# Antibody Fv variants against MJ0764

The target was the uncharacterized protein MJ0764 from Methanocaldococcus jannaschii.

Target sequence: MIEKVYEFKRDAKTKVVEKLVNTEHVQINHIVLPRGEQMPKHYSNSYVHLIIIKGEMTLTLEDQEPHNYKEGNIVYVPFNVKMLIQNINSDILEFFVVKAPHPKKLNAPEDPIKCE

Starting heavy and light chains, each numbered sequentially: VH: QVQLVESGGGVVRPGRSLRLSCAASGFKFFLHRMNWVRQAPGKGLEWVAYIVPEGSIKYYRDSVKGRFTISRDDSKNTLYLQMNSLRTEDTAVYYCARSTLVGWEDYNISNIIDVWGLGTTVTVSS VL: DIVMTQSPLSLSVTPGEPASISCRSSQSLVDSNGYNELDWYLQKPGHSPQLLIYLGSIRFSGVPDRFSGSGSGTEYTLKISRVEAEDVGVYYCMQHLTHRYTFGQGTKLEIK

Folding the sequences together gives this model.
Amino acid sequence: MIEKVYEFKRDAKTKVVEKLVNTEHVQINHIVLPRGEQMPKHYSNSYVHLIIIKGEMTLTLEDQEPHNYKEGNIVYVPFNVKMLIQNINSDILEFFVVKAPHPKKLNAPEDPIKCE
Amino acid sequence: QVQLVESGGGVVRPGRSLRLSCAASGFKFFLHRMNWVRQAPGKGLEWVAYIVPEGSIKYYRDSVKGRFTISRDDSKNTLYLQMNSLRTEDTAVYYCARSTLVGWEDYNISNIIDVWGLGTTVTVSS
Amino acid sequence: DIVMTQSPLSLSVTPGEPASISCRSSQSLVDSNGYNELDWYLQKPGHSPQLLIYLGSIRFSGVPDRFSGSGSGTEYTLKISRVEAEDVGVYYCMQHLTHRYTFGQGTKLEIK
Repeated sequence: MIEKVYEFKRDAKTKVVEKLVNTEHVQINHIVLPRGEQMPKHYSNSYVHLIIIKGEMTLTLEDQEPHNYKEGNIVYVPFNVKMLIQNINSDILEFFVVKAPHPKKLNAPEDPIKCE
Repeated sequence: QVQLVESGGGVVRPGRSLRLSCAASGFKFFLHRMNWVRQAPGKGLEWVAYIVPEGSIKYYRDSVKGRFTISRDDSKNTLYLQMNSLRTEDTAVYYCARSTLVGWEDYNISNIIDVWGLGTTVTVSS
Repeated sequence: DIVMTQSPLSLSVTPGEPASISCRSSQSLVDSNGYNELDWYLQKPGHSPQLLIYLGSIRFSGVPDRFSGSGSGTEYTLKISRVEAEDVGVYYCMQHLTHRYTFGQGTKLEIK
């Protein structure tokens, strides 16, 4: 078939982290965070668009104050920005993370954390 | 060959301005956080400023904030430091320095300064 | 700002003998992921600095294995198992936990 179809978990009530699309052109991840859950604080490893489809995201970038974004928003996070994504205010936060290009296209092949 | 070559240093009187440039080659400049670090004669290292990719976020040490402006031109692979209202205590060798993201896999955890330029000397004297 | 304090500020070492340099921070350098945001640099005479150790203990590419880093929280140590003539210079620790990076005062290493 010419097209490829990727299904994601629907109506989840527990934490979900799904790596749906993984090509050199794009990575698309599906994330569900119940209230009080969060992603690890880290630097964006590509040009990131957060597509919020349910609930409210509390987003902290670098030393900015936290900002809240409801479903129906797409939020751009530039490359190499420290970010923290939390669900503080909603029962379920559900969003897609679009990374374009794939993070590997932007990072050196060396992994300085690998030891032995 | 990864290289960082600074230029624009010189001797100026207090209150004057200088613009430093750092020409980068041998790597994808647009992917890296870039820094200025200075060293006064006979003294230790002192971080001055950094700028993230795309230039959207900039940070400065307190003593230069409002006087110095860090900038980048990714189409020219060049980092800049505009230094206004120079003071005698700004006298130093100014190094351009590259940061690199580490902690690959699903999460990058830190930026580390991994490459330094040769430095350019700024002297501010009456 | 986070204050970084190095000890000693100067040391003389007989070639082939070990050396140890301490770095203490005014607050913990451990980030929310458990990583130590502390790096070590060497500035050889007449040269720009070069990275030796990052994140407390990871040797940078090309750095000899006689260099090692240890510590966590507020106290960090750089060790050279057998000092060679080429190791002469000033060693700096640097924290990058906060946006305003700060260096220690430097430790000058000389050969006896």

All structures and effects on binding described here were computational predictions rather than measurements.

## Heavy-chain loops H1 and H3

In the first step, the predicted interaction between the target and the heavy R33Y/L101V variant probably suffered. Neither the start nor this variant, altered in CDR-H1 and CDR-H3, could be placed reliably on the target, so contacts offered no explanation. The start remained the running best.

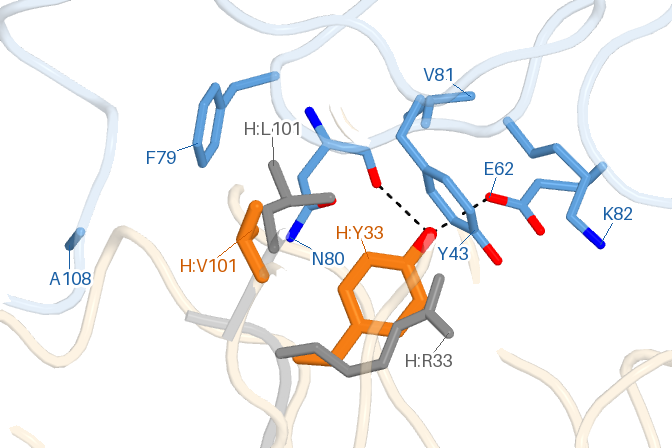
Heavy R33Y/L101V, with old side chains in gray, new ones in orange, and target residues including Tyr43, Glu62 and Asn80 in blue. Only one of the repeated predictions is pictured each time, with dashes for its possible hydrogen bonds; the text counts only contacts that most of the models share.

Heavy N108F, in CDR-H3, was predicted to make the binder stick far more tightly and was carried forward. With asparagine there had been no reliable binding geometry. Heavy Phe108 lay against target Asn45, Asn107 and Pro112, and its backbone hydrogen-bonded to that of target Tyr43. The large, rigid ring may have supplied enough surface to seat the loop for this backbone pairing.

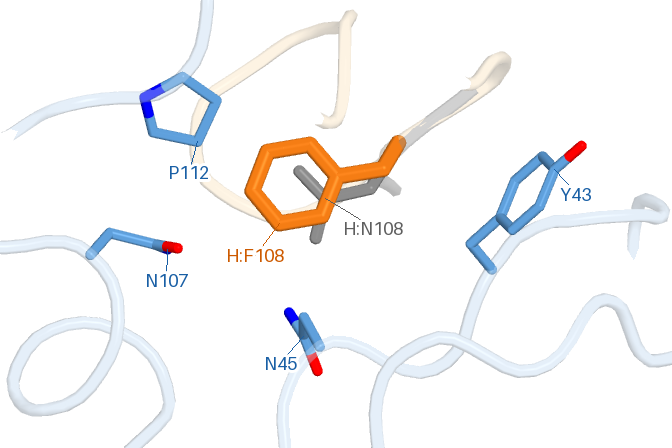
Heavy N108F with target Tyr43, Asn45, Asn107 and Pro112.

As a result of heavy E105D/Y107E, in the same loop, computed affinity fell sharply, and the pair was dropped. Heavy position 105 exchanged a glancing contact with target Asn45 for a backbone hydrogen bond to target Lys114. Heavy Tyr107 had rested on target Pro40 and His42, whereas glutamate only grazed the histidine. Heavy Leu31 and Arg33 also lost contacts, and neither mutation could be blamed alone.

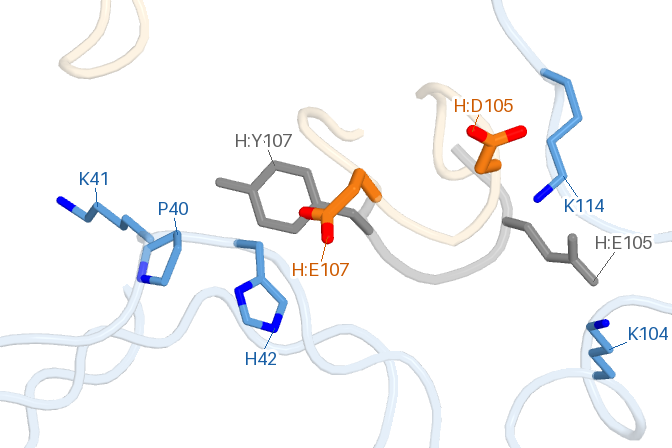
Heavy E105D/Y107E with target Pro40, His42, Lys104 and Lys114.

## Light-chain loops and heavy-chain partners

Our calculations indicated that heavy V102M/light I58W disfavored complex formation, so neither was kept. In CDR-L2, light Ile58 had skimmed target Cys115, while tryptophan covered target Pro112, Ile113 and Lys114. Heavy position 102 moved its faint contact from target Ile113 to Glu110. The binder shifted, and heavy Arg33 lost its salt bridge to target Glu62, suggesting that the added bulk came at a cost elsewhere.

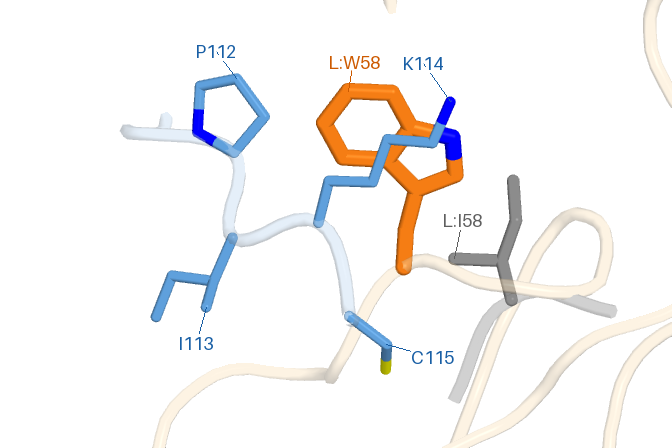
Light I58W with target Pro112, Ile113, Lys114 and Cys115.

Heavy H32Y/light H99S was expected to leave the antibody binding more tightly and became the running best. In CDR-L3, serine preserved the histidine's hydrogen bonding and close contact with target Asp63, added a backbone bond to it, and also bonded to target Glu62. A small hydroxyl group plausibly suited this acidic patch. Heavy position 32 only brushed target Asn80 before and after, but the step did not separate the mutations' contributions.

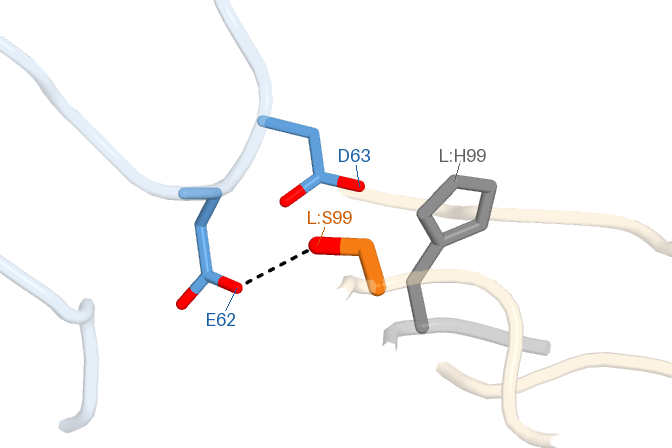
Light H99S with target Glu62 and Asp63.

## Heavy-chain loops H2 and H1

The modelled interaction benefited slightly from heavy Y50K, which was retained. This CDR-H2 tyrosine had hydrogen-bonded to target Glu62, whereas lysine made no lasting contact. Heavy Arg33 regained contacts with target Tyr43 and Asn80, although heavy Glu54 left target Tyr47. The benefit may therefore have been indirect.

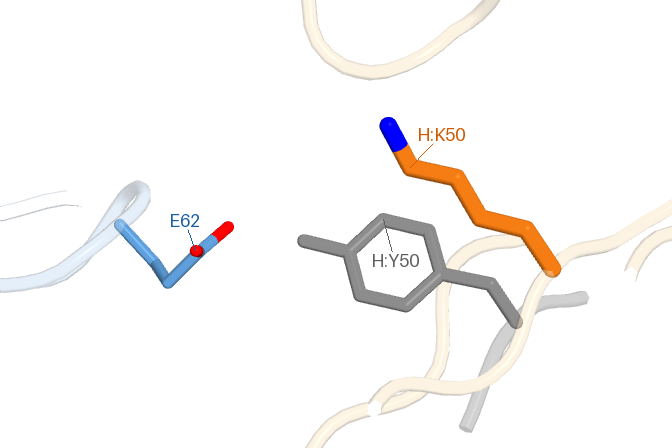
Heavy Y50K with target Glu62.

Heavy Y32N loosened predicted binding and was set aside. In the running best, heavy Tyr32 now leaned on target Pro109, while asparagine scarcely reached target Asn80. Aromatic rings often stack well against proline, and losing that contact may explain the decline.

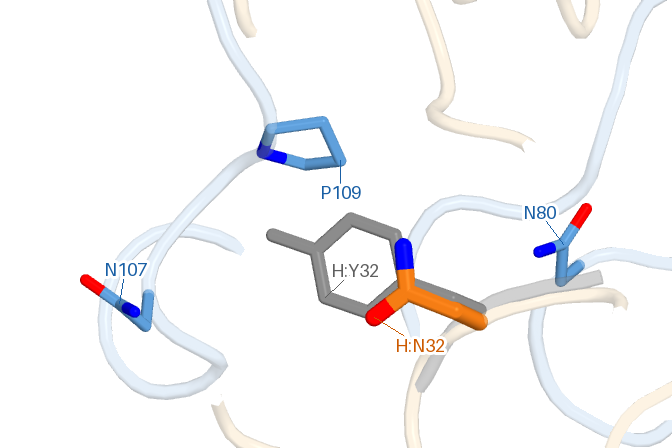
Heavy Y32N with target Asn80, Asn107 and Pro109.

With heavy K28T, computed affinity roughly held, and the running best stood. The CDR-H1 lysine had grazed target Asn107, while threonine hydrogen-bonded to target Glu110 through both backbone and side chain. Such bonds may do little more than replace bonds to water.

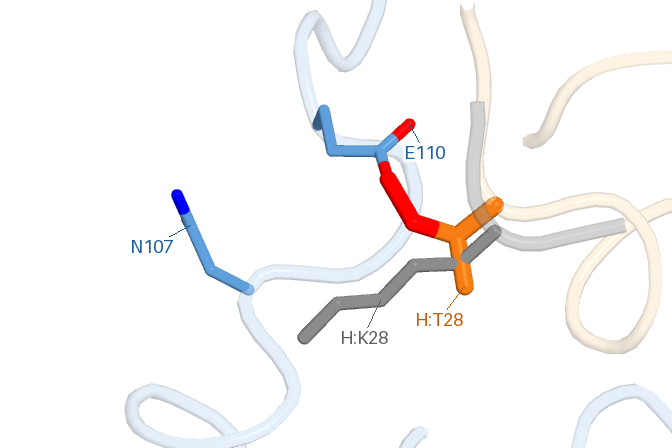
Heavy K28T with target Asn107 and Glu110.

## The third loop of each chain

The calculations indicated that light S99K disfavored binding, so serine stayed. Its hydrogen bond to target Asp63 gave way to a salt bridge and close contact with the same residue. Despite the matching charges, CDR-H2 lost contacts with target Tyr76 and Glu62, perhaps because the long lysine altered how the binder sat.

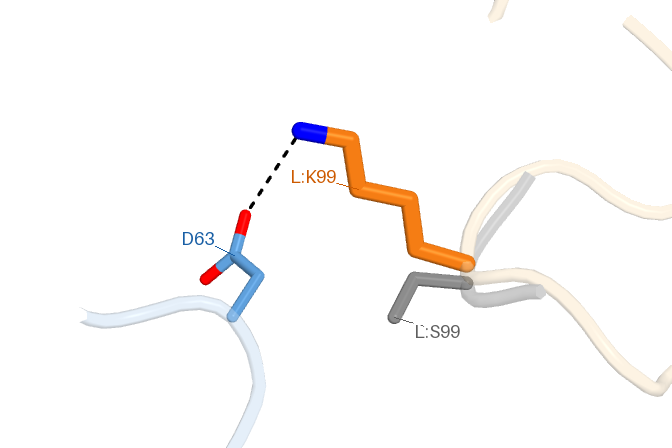
Light S99K with target Asp63.

The predicted interaction suffered with heavy N111H, which was not kept. Like the asparagine, histidine hydrogen-bonded to target Asn80, and it also pressed against target Tyr43. Elsewhere, CDR-H3 gained bonds to target Glu110 and Asp111 but lost contacts with target Ile113 and Cys115. The larger residue may have forced a less favorable loop arrangement.

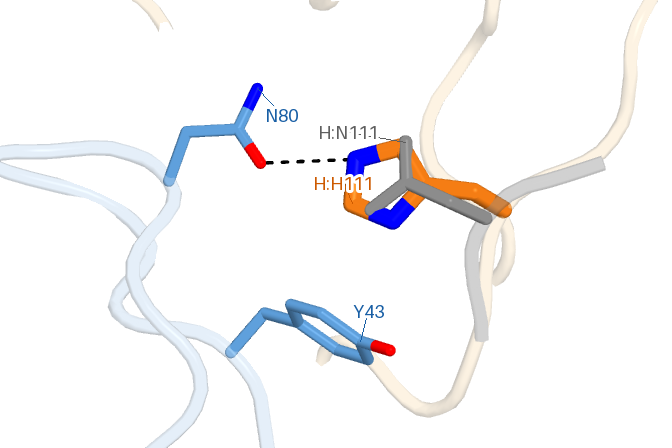
Heavy N111H with target Tyr43 and Asn80.

Put simply, heavy G103Y was predicted to leave the binder sticking much as before. Glycine had lightly touched target Ile113 and Cys115, whereas tyrosine paired its backbone with both and lay against target Lys114. The richer contacts did not explain the unchanged outcome, and glycine was retained.

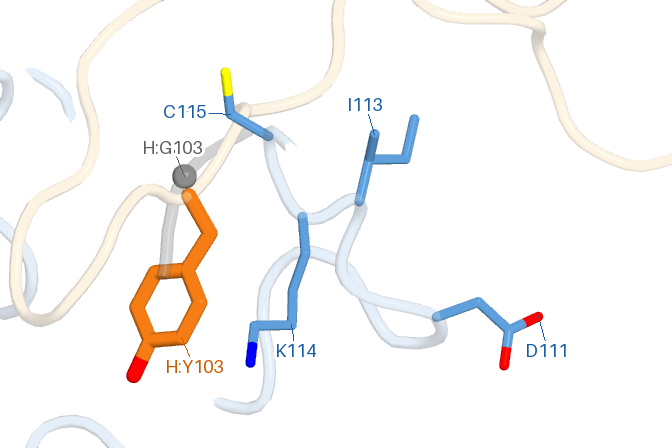
Heavy G103Y with target Ile113, Lys114 and Cys115.

## Across the heavy-chain surface

As a result of heavy E54W, in CDR-H2, modelled affinity decreased, and the mutation was dropped. Glutamate had hydrogen-bonded to target Tyr76, while tryptophan rested on target Tyr47 instead. Aromatic contact apparently did not compensate for losing a hydrogen-bond acceptor.

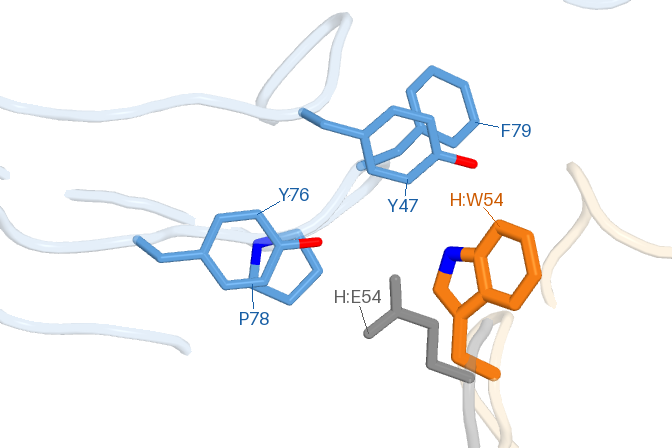
Heavy E54W with target Tyr47, Tyr76, Pro78 and Phe79.

Our calculations found heavy G103H about neutral toward complex formation, and it was not adopted. Like tyrosine, histidine turned glycine's faint contacts with target Ile113 and Cys115 into bonds between backbones. This position seemed to tolerate rings without profiting from them.

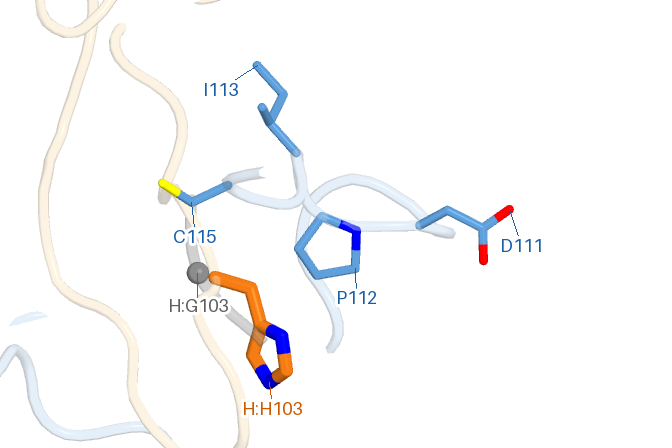
Heavy G103H with target Asp111, Pro112, Ile113 and Cys115.

Heavy Y32V was expected to leave binding slightly weaker, so tyrosine stayed. Valine, like asparagine, gave up target Pro109 and only skimmed target Asn80. This again suggested a preference for tyrosine's reach, although the contacts did not clearly explain the milder penalty.

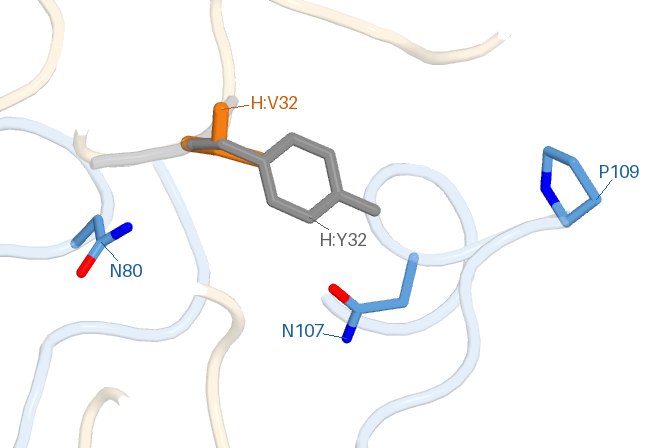
Heavy Y32V with target Asn80, Asn107 and Pro109.

The computed interaction was essentially unaffected by heavy K28T/P53D, which was not carried forward. Heavy Thr28 lost the lysine's marginal contact with target Asn107 and this time found no stable partner. In CDR-H2, heavy Pro53 had sat against target Asn80, while aspartate merely brushed target Pro78. Heavy Val52 took up contact with target Asn80, possibly compensating.

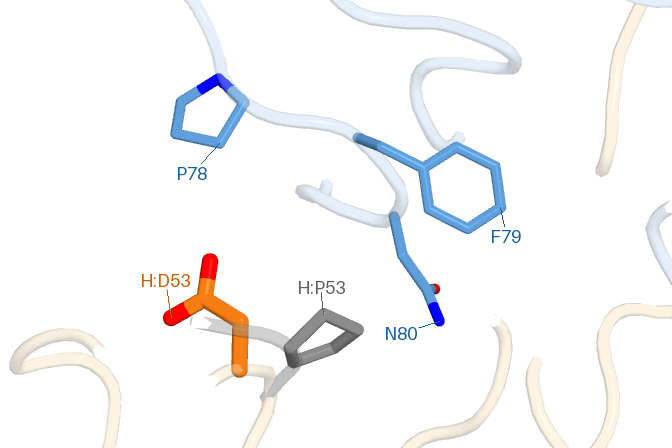
Heavy P53D with target Pro78, Phe79 and Asn80.

Heavy E105D/Y107E, repeated on the current running best, was predicted to leave the binder sticking about as tightly and was not kept. Heavy position 105 now formed a salt bridge with target Lys104 as either acid. Heavy position 107 again lost its seat on target Pro40 and His42, only grazing target Asn45. Unlike in the earlier step, heavy Leu31 and Arg33 kept their contacts, and heavy Arg98 gained a salt bridge to target Asp111. The pair's cost thus appeared to depend on the surrounding interface.

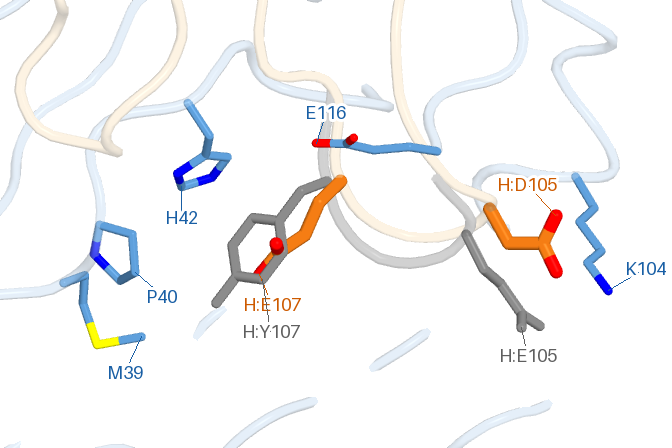
Heavy E105D/Y107E with target Pro40, His42, Lys104 and Glu116.

## The whole interface

The best design overall carried heavy H32Y/Y50K/N108F and light H99S. It had a confidently modelled interface and was predicted to bind far better than the start.

Final sequences: VH: QVQLVESGGGVVRPGRSLRLSCAASGFKFFLYRMNWVRQAPGKGLEWVAKIVPEGSIKYYRDSVKGRFTISRDDSKNTLYLQMNSLRTEDTAVYYCARSTLVGWEDYFISNIIDVWGLGTTVTVSS VL: DIVMTQSPLSLSVTPGEPASISCRSSQSLVDSNGYNELDWYLQKPGHSPQLLIYLGSIRFSGVPDRFSGSGSGTEYTLKISRVEAEDVGVYYCMQHLTSRYTFGQGTKLEIK

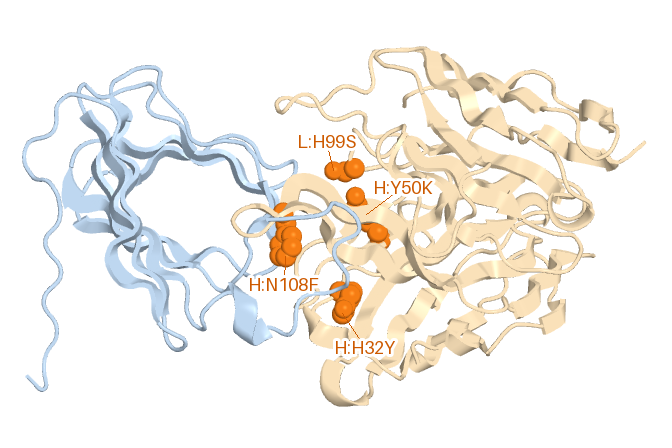
The final complex, with the target in pale blue, the binder in pale orange, and side chains that differ from the start as orange spheres.

Above all, the predictions favored phenylalanine at heavy 108, set against target Asn45 with its backbone paired to target Tyr43. They also favored tyrosine at heavy 32 against target Pro109, a small hydrogen-bonding residue at light 99 facing target Asp63 and, slightly, lysine at heavy 50.

Among unchanged residues, heavy Leu31 and Leu101 supplied nonpolar contact around target Phe79, and heavy Arg33 engaged target Tyr43, Glu62 and Asn80. Heavy Glu105 and Asp106 met target Lys104 and Lys19, respectively, though none of these residues was varied alone. Single mutations supported keeping the polar heavy Glu54 and Asn111, which bonded to target Tyr76 and Asn80, respectively.

The predictions argued against tryptophan at heavy 54, histidine at heavy 111, lysine at light 99, smaller residues at heavy 32, and joint enlargement of heavy 102 and light 58. Added contacts with target residues 110 to 116 were generally not enough to improve predicted binding.